# Nanobody mutants against a Chloroflexota protein

The target is a pyridoxamine 5'-phosphate oxidase N-terminal domain-containing protein from Chloroflexota.

Target sequence: MAKMNAREMATFLEGSHIANLVTLYPDGTPHIAPIWYEFRENMFLMFTPSNSRKLQNLAIDNRASISIASYDEPYRYVVAEGYISLDEQSFEAIGLRIATRYRGSQKGEAFVNQLRDEYKMVTLMLSPERLITYKAA

Starting nanobody, numbered sequentially along its chain: QVQLVESGGGLVQAGGSLRLSCAASGSIFNVLQSGWYRQAPGKQRELVATIFSGGSTIYADSVKGRFTISRDNAKNTVYLQMNSLKPEDTAVYYCRHQIKRGRRVEFYWGQGTQVTVSS

Folding the sequences together gives this model.
Amino acid sequence: MAKMNAREMATFLEGSHIANLVTLYPDGTPHIAPIWYEFRENMFLMFTPSNSRKLQNLAIDNRASISIASYDEPYRYVVAEGYISLDEQSFEAIGLRIATRYRGSQKGEAFVNQLRDEYKMVTLMLSPERLITYKAA
Amino acid sequence: QVQLVESGGGLVQAGGSLRLSCAASGSIFNVLQSGWYRQAPGKQRELVATIFSGGSTIYADSVKGRFTISRDNAKNTVYLQMNSLKPEDTAVYYCRHQIKRGRRVEFYWGQGTQVTVSS
Repeated sequence: MAKMNAREMATFLEGSHIANLVTLYPDGTPHIAPIWYEFRENMFLMFTPSNSRKLQNLAIDNRASISIASYDEPYRYVVAEGYISLDEQSFEAIGLRIATRYRGSQKGEAFVNQLRDEYKMVTLMLSPERLITYKAA
Repeated sequence: QVQLVESGGGLVQAGGSLRLSCAASGSIFNVLQSGWYRQAPGKQRELVATIFSGGSTIYADSVKGRFTISRDNAKNTVYLQMNSLKPEDTAVYYCRHQIKRGRRVEFYWGQGTQVTVSS
């Protein structure tokens, strides 16, 4: 099974893939939700409403995992296991960057404005302790 | 050895206030989050409030607007300011730290402090 080197992984992660974020319910049952991300400075940056199940789970246990896989060939994936920290003050910059990457500038800005108007938004920062990568030949 | 000790509990009239403190008896590093939990007799322990290492907070719906969690990093102490107390807040209150030790996580609990709210 071939692994990606750091450059290959960074290049793959620049794509607008749909990630799956795993958090833990109070009883240890996994919760999985699709999420947008940005890989930057060896961290996975995300955002979520402060009232989300993800945040309720993280309020009890900071452990999280993220899985990012290509939809099409060539097949590749990255799985990161680590801990999430939160920041409320960075949503403006980080949210706009992420949303722009997935939706483009106009739709991304509109989406961020809608979220800000409807919710108290929080940035999630997953610091990987273990990385598992795969690339097809 | 690290030991967490809660203080500040007691008997209070409905509408009153209490401030709980959770002090560590030893050195604590790499705290990912700290929280207050409570357990009434015959009930499951429930989360009351969490404060993350970066200062963000999460509260149970039943205490939002009435309770405030805070942290003094210099003293390794976490606080819970409880205002507008109701009889339903009667419980043993426990503090907890989630700590990263190398590649693993450890959870440390205090012994609990009783809060009783009389009508």

All structures and binding effects here are inferred by computation, not observed.

## Mutant 1

Is aspartate in place of the binder's Gln98, with tyrosine in place of Phe107, predicted to enhance affinity, reduce it or be neutral?

Reduce it, sharply. In CDR3, Gln98 hydrogen-bonds to target Asp61 and the Asn62 backbone. The shorter Asp98 holds neither, perhaps repelled by Asp61. Tyr107 reaches target Leu58 and Asn62, but the pose shifts and other contacts disappear. The starting design remains the incumbent.

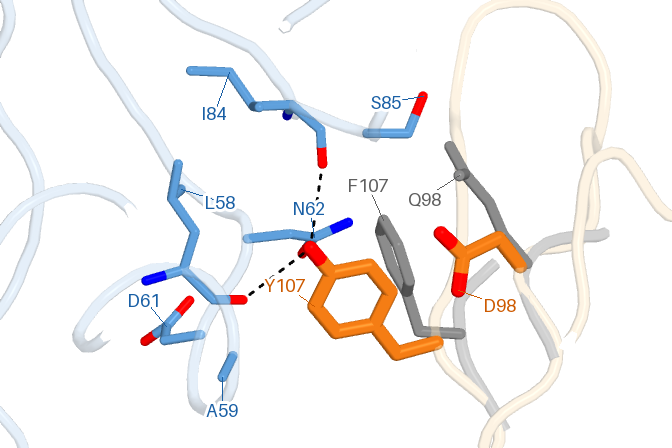
Asp98 and Tyr107 near target Leu58, Asp61 and Asn62, with the old binder overlaid (old side chains gray, new orange, target blue). Each close-up shows one of several predicted models, with close polar atoms joined by dashes; the text follows the consensus of the predictions, so the two can differ.

## Mutant 2

Is the binder improved by tryptophan in place of Leu32 and lysine in place of Phe52?

It appears not; predicted binding worsens greatly. Leu32 (CDR1) rests against target Asn62 and Tyr83, while Phe52 (CDR2) covers Leu58, Ala59, Asn62 and Leu86. The mutant cannot be placed reliably. Added bulk or a charge on that largely nonpolar patch could be responsible.

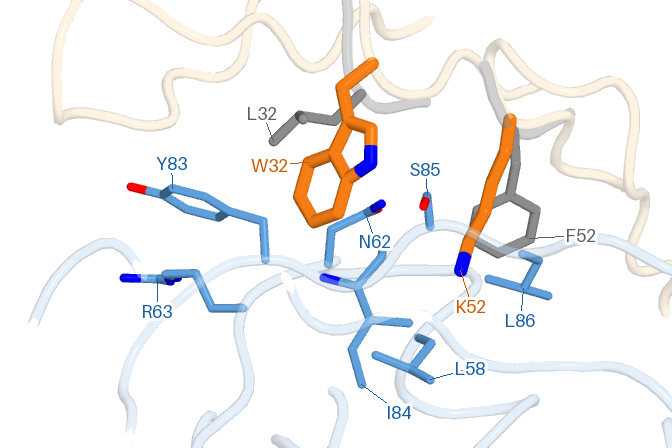
Trp32 and Lys52 overlaid on the earlier pose, near target Leu58, Asn62, Tyr83 and Leu86.

## Mutant 3

Would I regret ordering serine in place of Phe29 with asparagine in place of Gln33, both in CDR1?

Probably; computed binding gets much worse. Asn33 keeps Gln33's hydrogen bond to target Asn62 but loses the one to the Leu58 backbone. Neither residue at 29 steadily touches the target, so any effect there is presumably indirect.

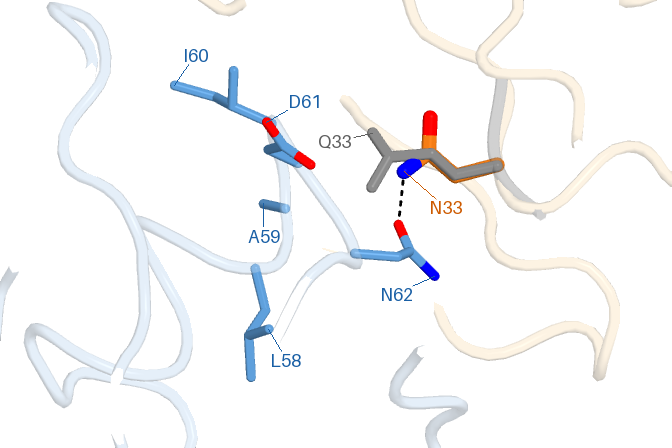
Asn33 in place of Gln33, near target Leu58 and Asn62.

## Mutant 4

Does glutamate in place of the binder's Phe107 leave binding better or worse than the incumbent's?

Far worse, by prediction. Phe107 only grazes target Ile60, Asp61 and Arg63, yet the mutant has no dependable pose. Such light contacts explain little; the ring may support CDR3, or glutamate may repel Asp61.

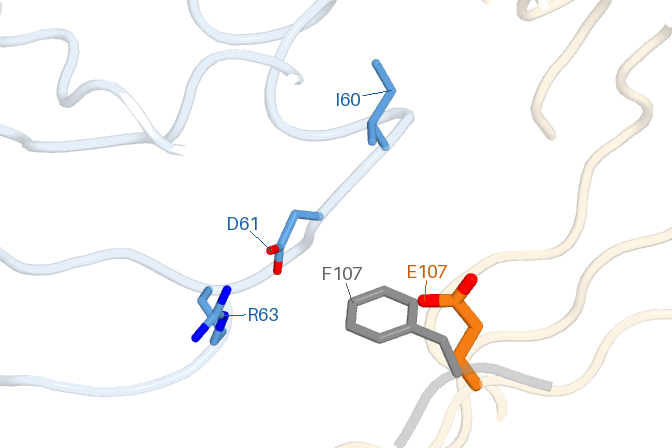
Glu107 in place of Phe107, near target Ile60, Asp61 and Arg63.

## Mutant 5

What happens to binding when CDR3 carries leucine in place of Arg96?

It is predicted to deteriorate severely. Arg96 lies against target Ile60 and hydrogen-bonds to its backbone. Leucine is shorter and has no side-chain donor, which may explain why no convincing complex emerges.

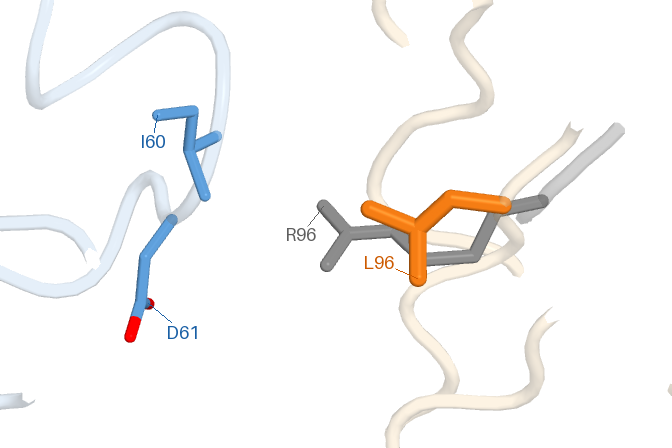
Leu96 in place of Arg96, near target Ile60 and Asp61.

## Mutant 6

How would you classify arginine in place of CDR2's Ser56: affinity-enhancing, affinity-reducing or neutral?

Strongly affinity-reducing, as modelled. Ser56 sits against target Leu86, and with arginine the docking becomes uncertain. A flexible, charged side chain may suit this hydrophobic spot poorly, despite the target's nearby Glu88.

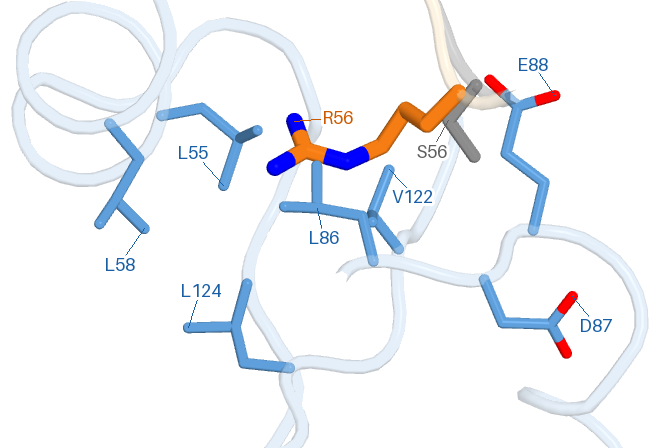
Arg56 in place of Ser56, overlaid on the earlier pose near target Leu86, Glu88 and Val122.

## Mutant 7

Does CDR1 benefit from methionine in place of Leu32 and asparagine in place of Gln33?

It appears so; predicted binding improves. Flexible Met32 preserves the packing against target Asn62 and Tyr83. Asn33 gives up glutamine's hydrogen bonds, while binder Gln98 gains one to Asn62. Asn33 also featured in mutant 3, so its effect may depend on its partner replacement. This pair becomes the incumbent.

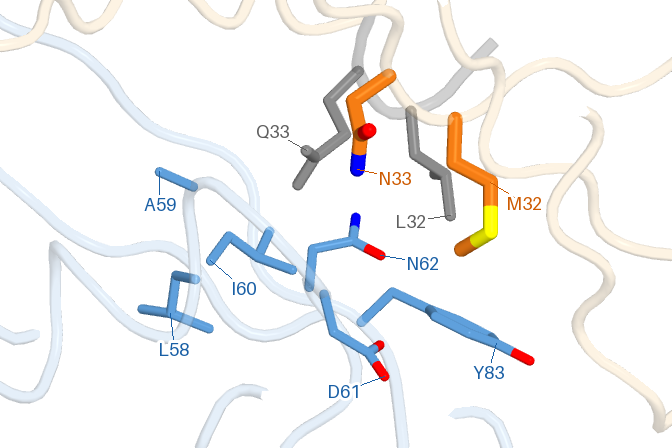
Met32 and Asn33 near target Ile60, Asn62 and Tyr83.

## Mutant 8

Would I regret a binder with isoleucine in place of Met32 and aspartate in place of Thr50?

Probably; expected binding falls steeply, and the pose is unresolved. Met32 contacts target Asn62 and Tyr83, and Thr50 (CDR2) touches Ala59 and hydrogen-bonds to its backbone. Isoleucine branches close to the main chain, and aspartate cannot replace a hydroxyl donor; either might hurt.

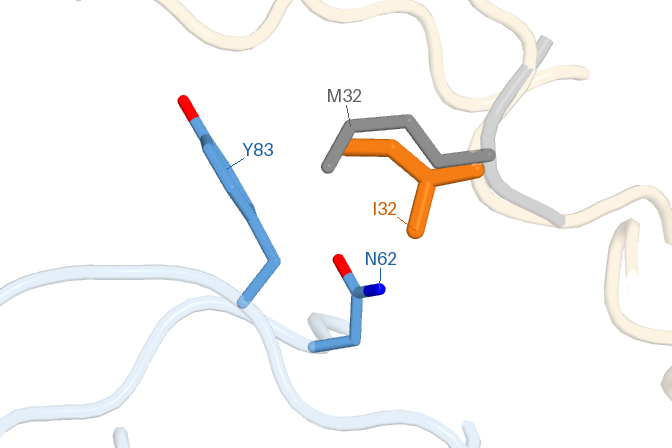
Ile32 in place of Met32, overlaid on the earlier pose near target Asn62 and Tyr83.

## Mutant 9

Is binding better or worse with isoleucine in place of the binder's Met32 and tyrosine in place of Thr57?

Much worse, computationally, with no trustworthy placement. Thr57 (CDR2) merely brushes target Glu88, whereas Met32 makes real packing contacts. Sharing Ile32 with mutant 8 casts suspicion on that replacement, though neither mutant isolates it.

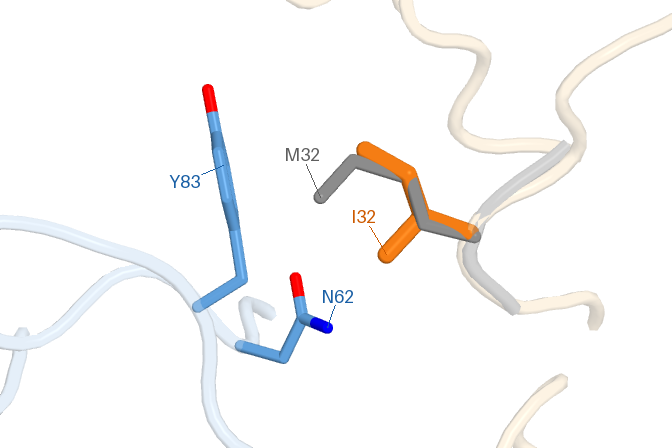
Ile32 in place of Met32, superimposed on the earlier pose beside target Asn62 and Tyr83.

## Mutant 10

What does serine in place of the binder's Asn33 do to binding?

It probably weakens it greatly. Asn33 lightly touches target Ile60 and Asn62; serine makes no lasting contact. The binder's Met32 and Gln98 lose contacts with Asn62, and its Ser56 leaves Leu86. Serine may be too small to steady this part of the interface.

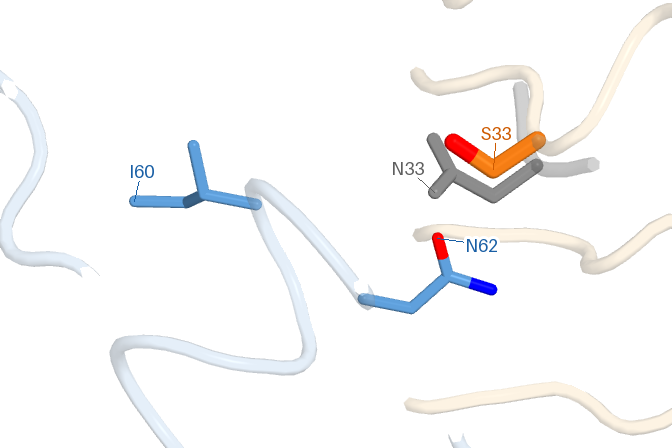
Ser33 in place of Asn33, near target Ile60 and Asn62.

## Mutant 11

Is leucine in place of Phe52, with phenylalanine in place of Ile58, affinity-enhancing, affinity-reducing or neutral?

Markedly affinity-reducing, by prediction. Both CDR2 residues touch target Leu86, and Ile58 also meets Leu55 and Ala59. The mutant remains hydrophobic yet finds no settled pose, suggesting that shape matters too.

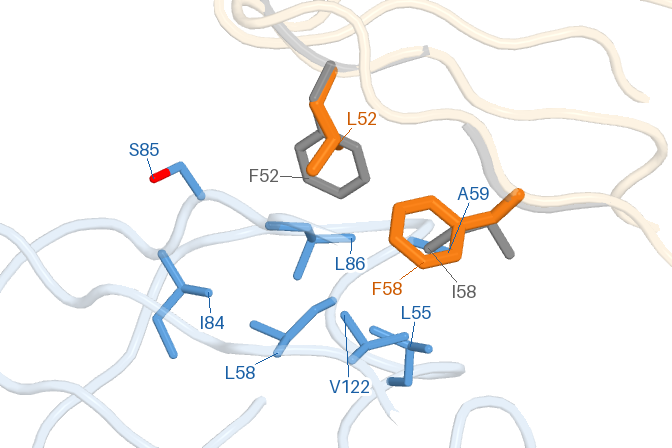
Leu52 and Phe58 overlaid on the earlier pose, near target Leu55, Ala59 and Leu86.

## Mutant 12

Is the binder improved by arginine in place of Ser56 and lysine in place of Arg96?

It appears not; modelled binding is far poorer and the pose unclear. In the incumbent, Ser56 and Arg96 hydrogen-bond to the backbones of target Leu86 and Ile60, respectively. Arg56 alone was damaging in mutant 6, so this says little about lysine.

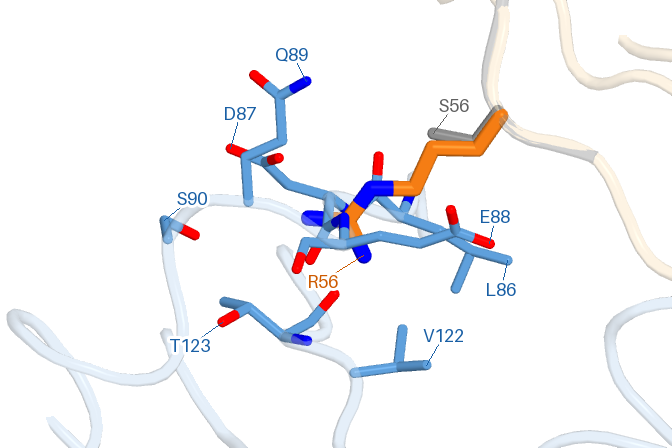
Arg56 in place of Ser56, overlaid on the earlier pose near target Leu86, Asp87 and Glu88.

## Mutant 13

Would I regret ordering serine in place of CDR3's Val105?

No, it improves predicted binding. Valine packs against target Arg63 and Tyr83; serine keeps the Arg63 contact and hydrogen-bonds to Tyr83. The binder's Gly102 backbone also bonds to Tyr83, its Arg103 forms a salt bridge with Glu81, and its Asn33 bonds to Asn62, although Met32 leaves Asn62. The small hydroxyl side chain seems to help seat the loop. Ser105 joins the incumbent.

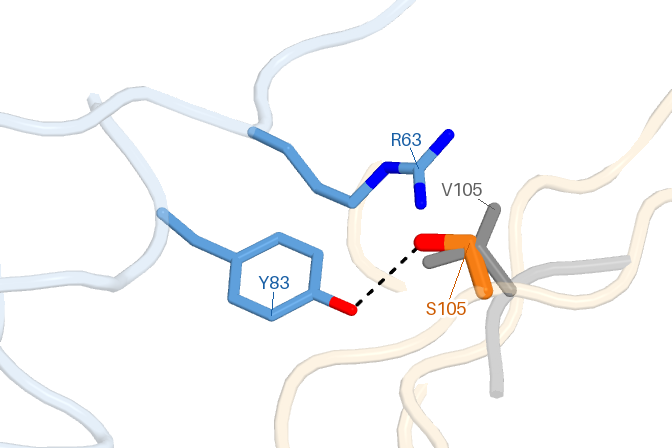
Ser105 in place of Val105, near target Arg63 and Tyr83.

## Mutant 14

Do histidine in place of Arg96 and tyrosine in place of Arg103, both in CDR3, leave binding better or worse?

Far worse, as computed, without a credible pose. Histidine may fall short of the target's Ile60 backbone. Tyrosine removes a like-charge encounter with target Arg130 but cannot form the Glu81 salt bridge. The two effects cannot be separated.

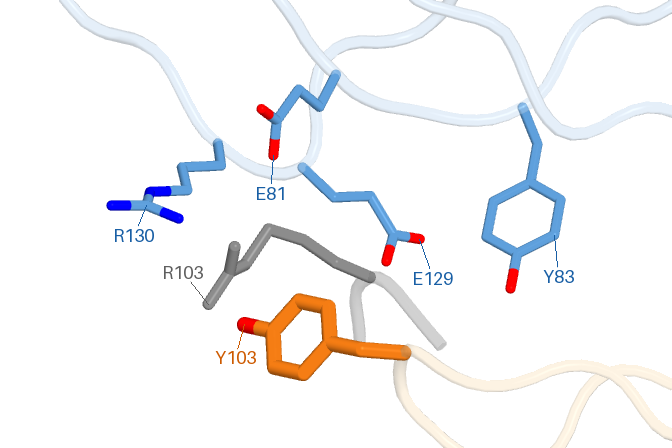
Tyr103 in place of Arg103, near target Glu81 and Arg130.

## Mutant 15

What happens when the binder carries tyrosine in place of Met32 and valine in place of Arg104?

Predicted binding deteriorates heavily. Tyr32 retains target Tyr83, adds Asn62 and hydrogen-bonds to Glu129. However, Tyr83 loses its bonds to the binder's backbone at 102 and 104 and its packing with Lys100, and the Glu81 salt bridge breaks. These CDR3 losses apparently outweigh the gains.

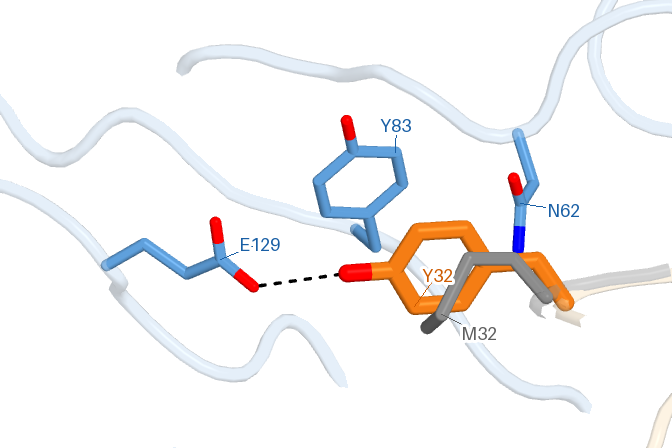
Tyr32 in place of Met32, near target Asn62, Tyr83 and Glu129.

## Mutant 16

Should alanine in place of the binder's Ile58 be classed as affinity-enhancing, affinity-reducing or neutral?

Strongly affinity-reducing, in the prediction. Ile58 spans target Leu55, Ala59 and Leu86. A lone methyl group probably cannot cover this hydrophobic surface, and the binder's position becomes doubtful.

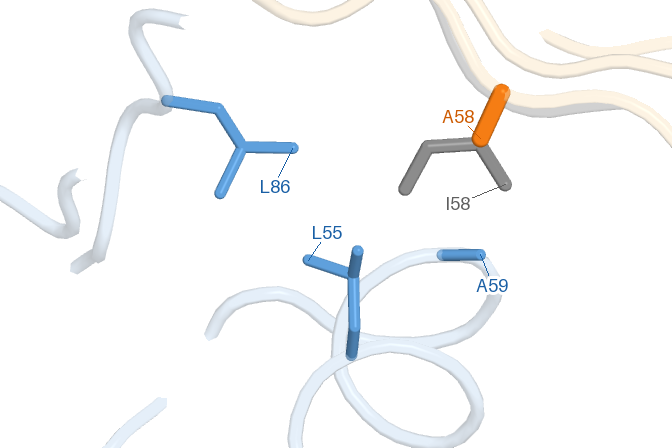
Ala58 in place of Ile58, overlaid on the earlier pose near target Leu55, Ala59 and Leu86.

## Mutant 17

Is the binder improved by isoleucine in place of Asn33 and tyrosine in place of Ser56?

It appears so; computed binding strengthens. Ile33 trades a hydrogen bond to target Asn62 for packing against Asp61 and Asn62. Tyr56 gives up serine's bond to the Leu86 backbone but lies against Leu86, Glu88 and Val122 and hydrogen-bonds to Glu88. Binder Phe107 gains contact with Asp61, while a few packing contacts lapse elsewhere. Neither replacement can be credited alone, and both enter the incumbent.

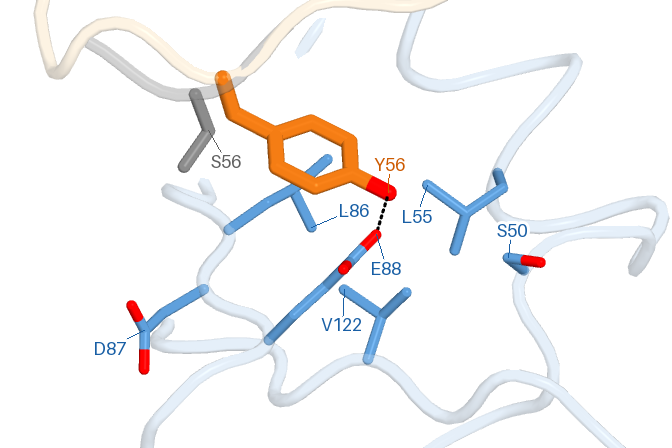
Tyr56 in place of Ser56, near target Leu86, Glu88 and Val122.

## What the predictions favor

The best design is mutant 17, carrying Met32, Ile33, Tyr56 and Ser105. It has a confidently modelled interface and is predicted to bind far better than the starting nanobody.

Final sequence: QVQLVESGGGLVQAGGSLRLSCAASGSIFNVMISGWYRQAPGKQRELVATIFSGGYTIYADSVKGRFTISRDNAKNTVYLQMNSLKPEDTAVYYCRHQIKRGRRSEFYWGQGTQVTVSS

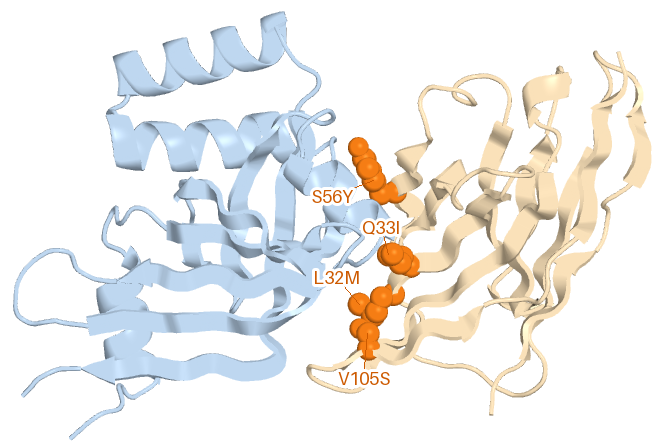
The final complex, with the target pale blue, the binder pale orange and side chains differing from the start as orange spheres.

For the target's hydrophobic patch of Leu55, Leu58, Ala59 and Leu86, the predictions favor closely fitting nonpolar groups, here binder Phe52 and Ile58. Tyr56 extends that cover to Val122 and offers Glu88 a hydroxyl.

Along target Ala59 to Asn62, they favor hydrogen-bonding side chains at binder Thr50, Arg96 and Gln98, with packing from Ile33 and Phe107. Target Tyr83 is served by Met32, a small hydroxyl at 105 and the CDR3 backbone, while binder Lys100 and Arg103 pair with Glu129 and Glu81.

The clearest things to avoid in the binder are serine at 33, arginine at 56, alanine at 58, leucine at 96 and glutamate at 107. Isoleucine at 32 and acids at 50 or 98 are also suspect, though seen only in paired replacements.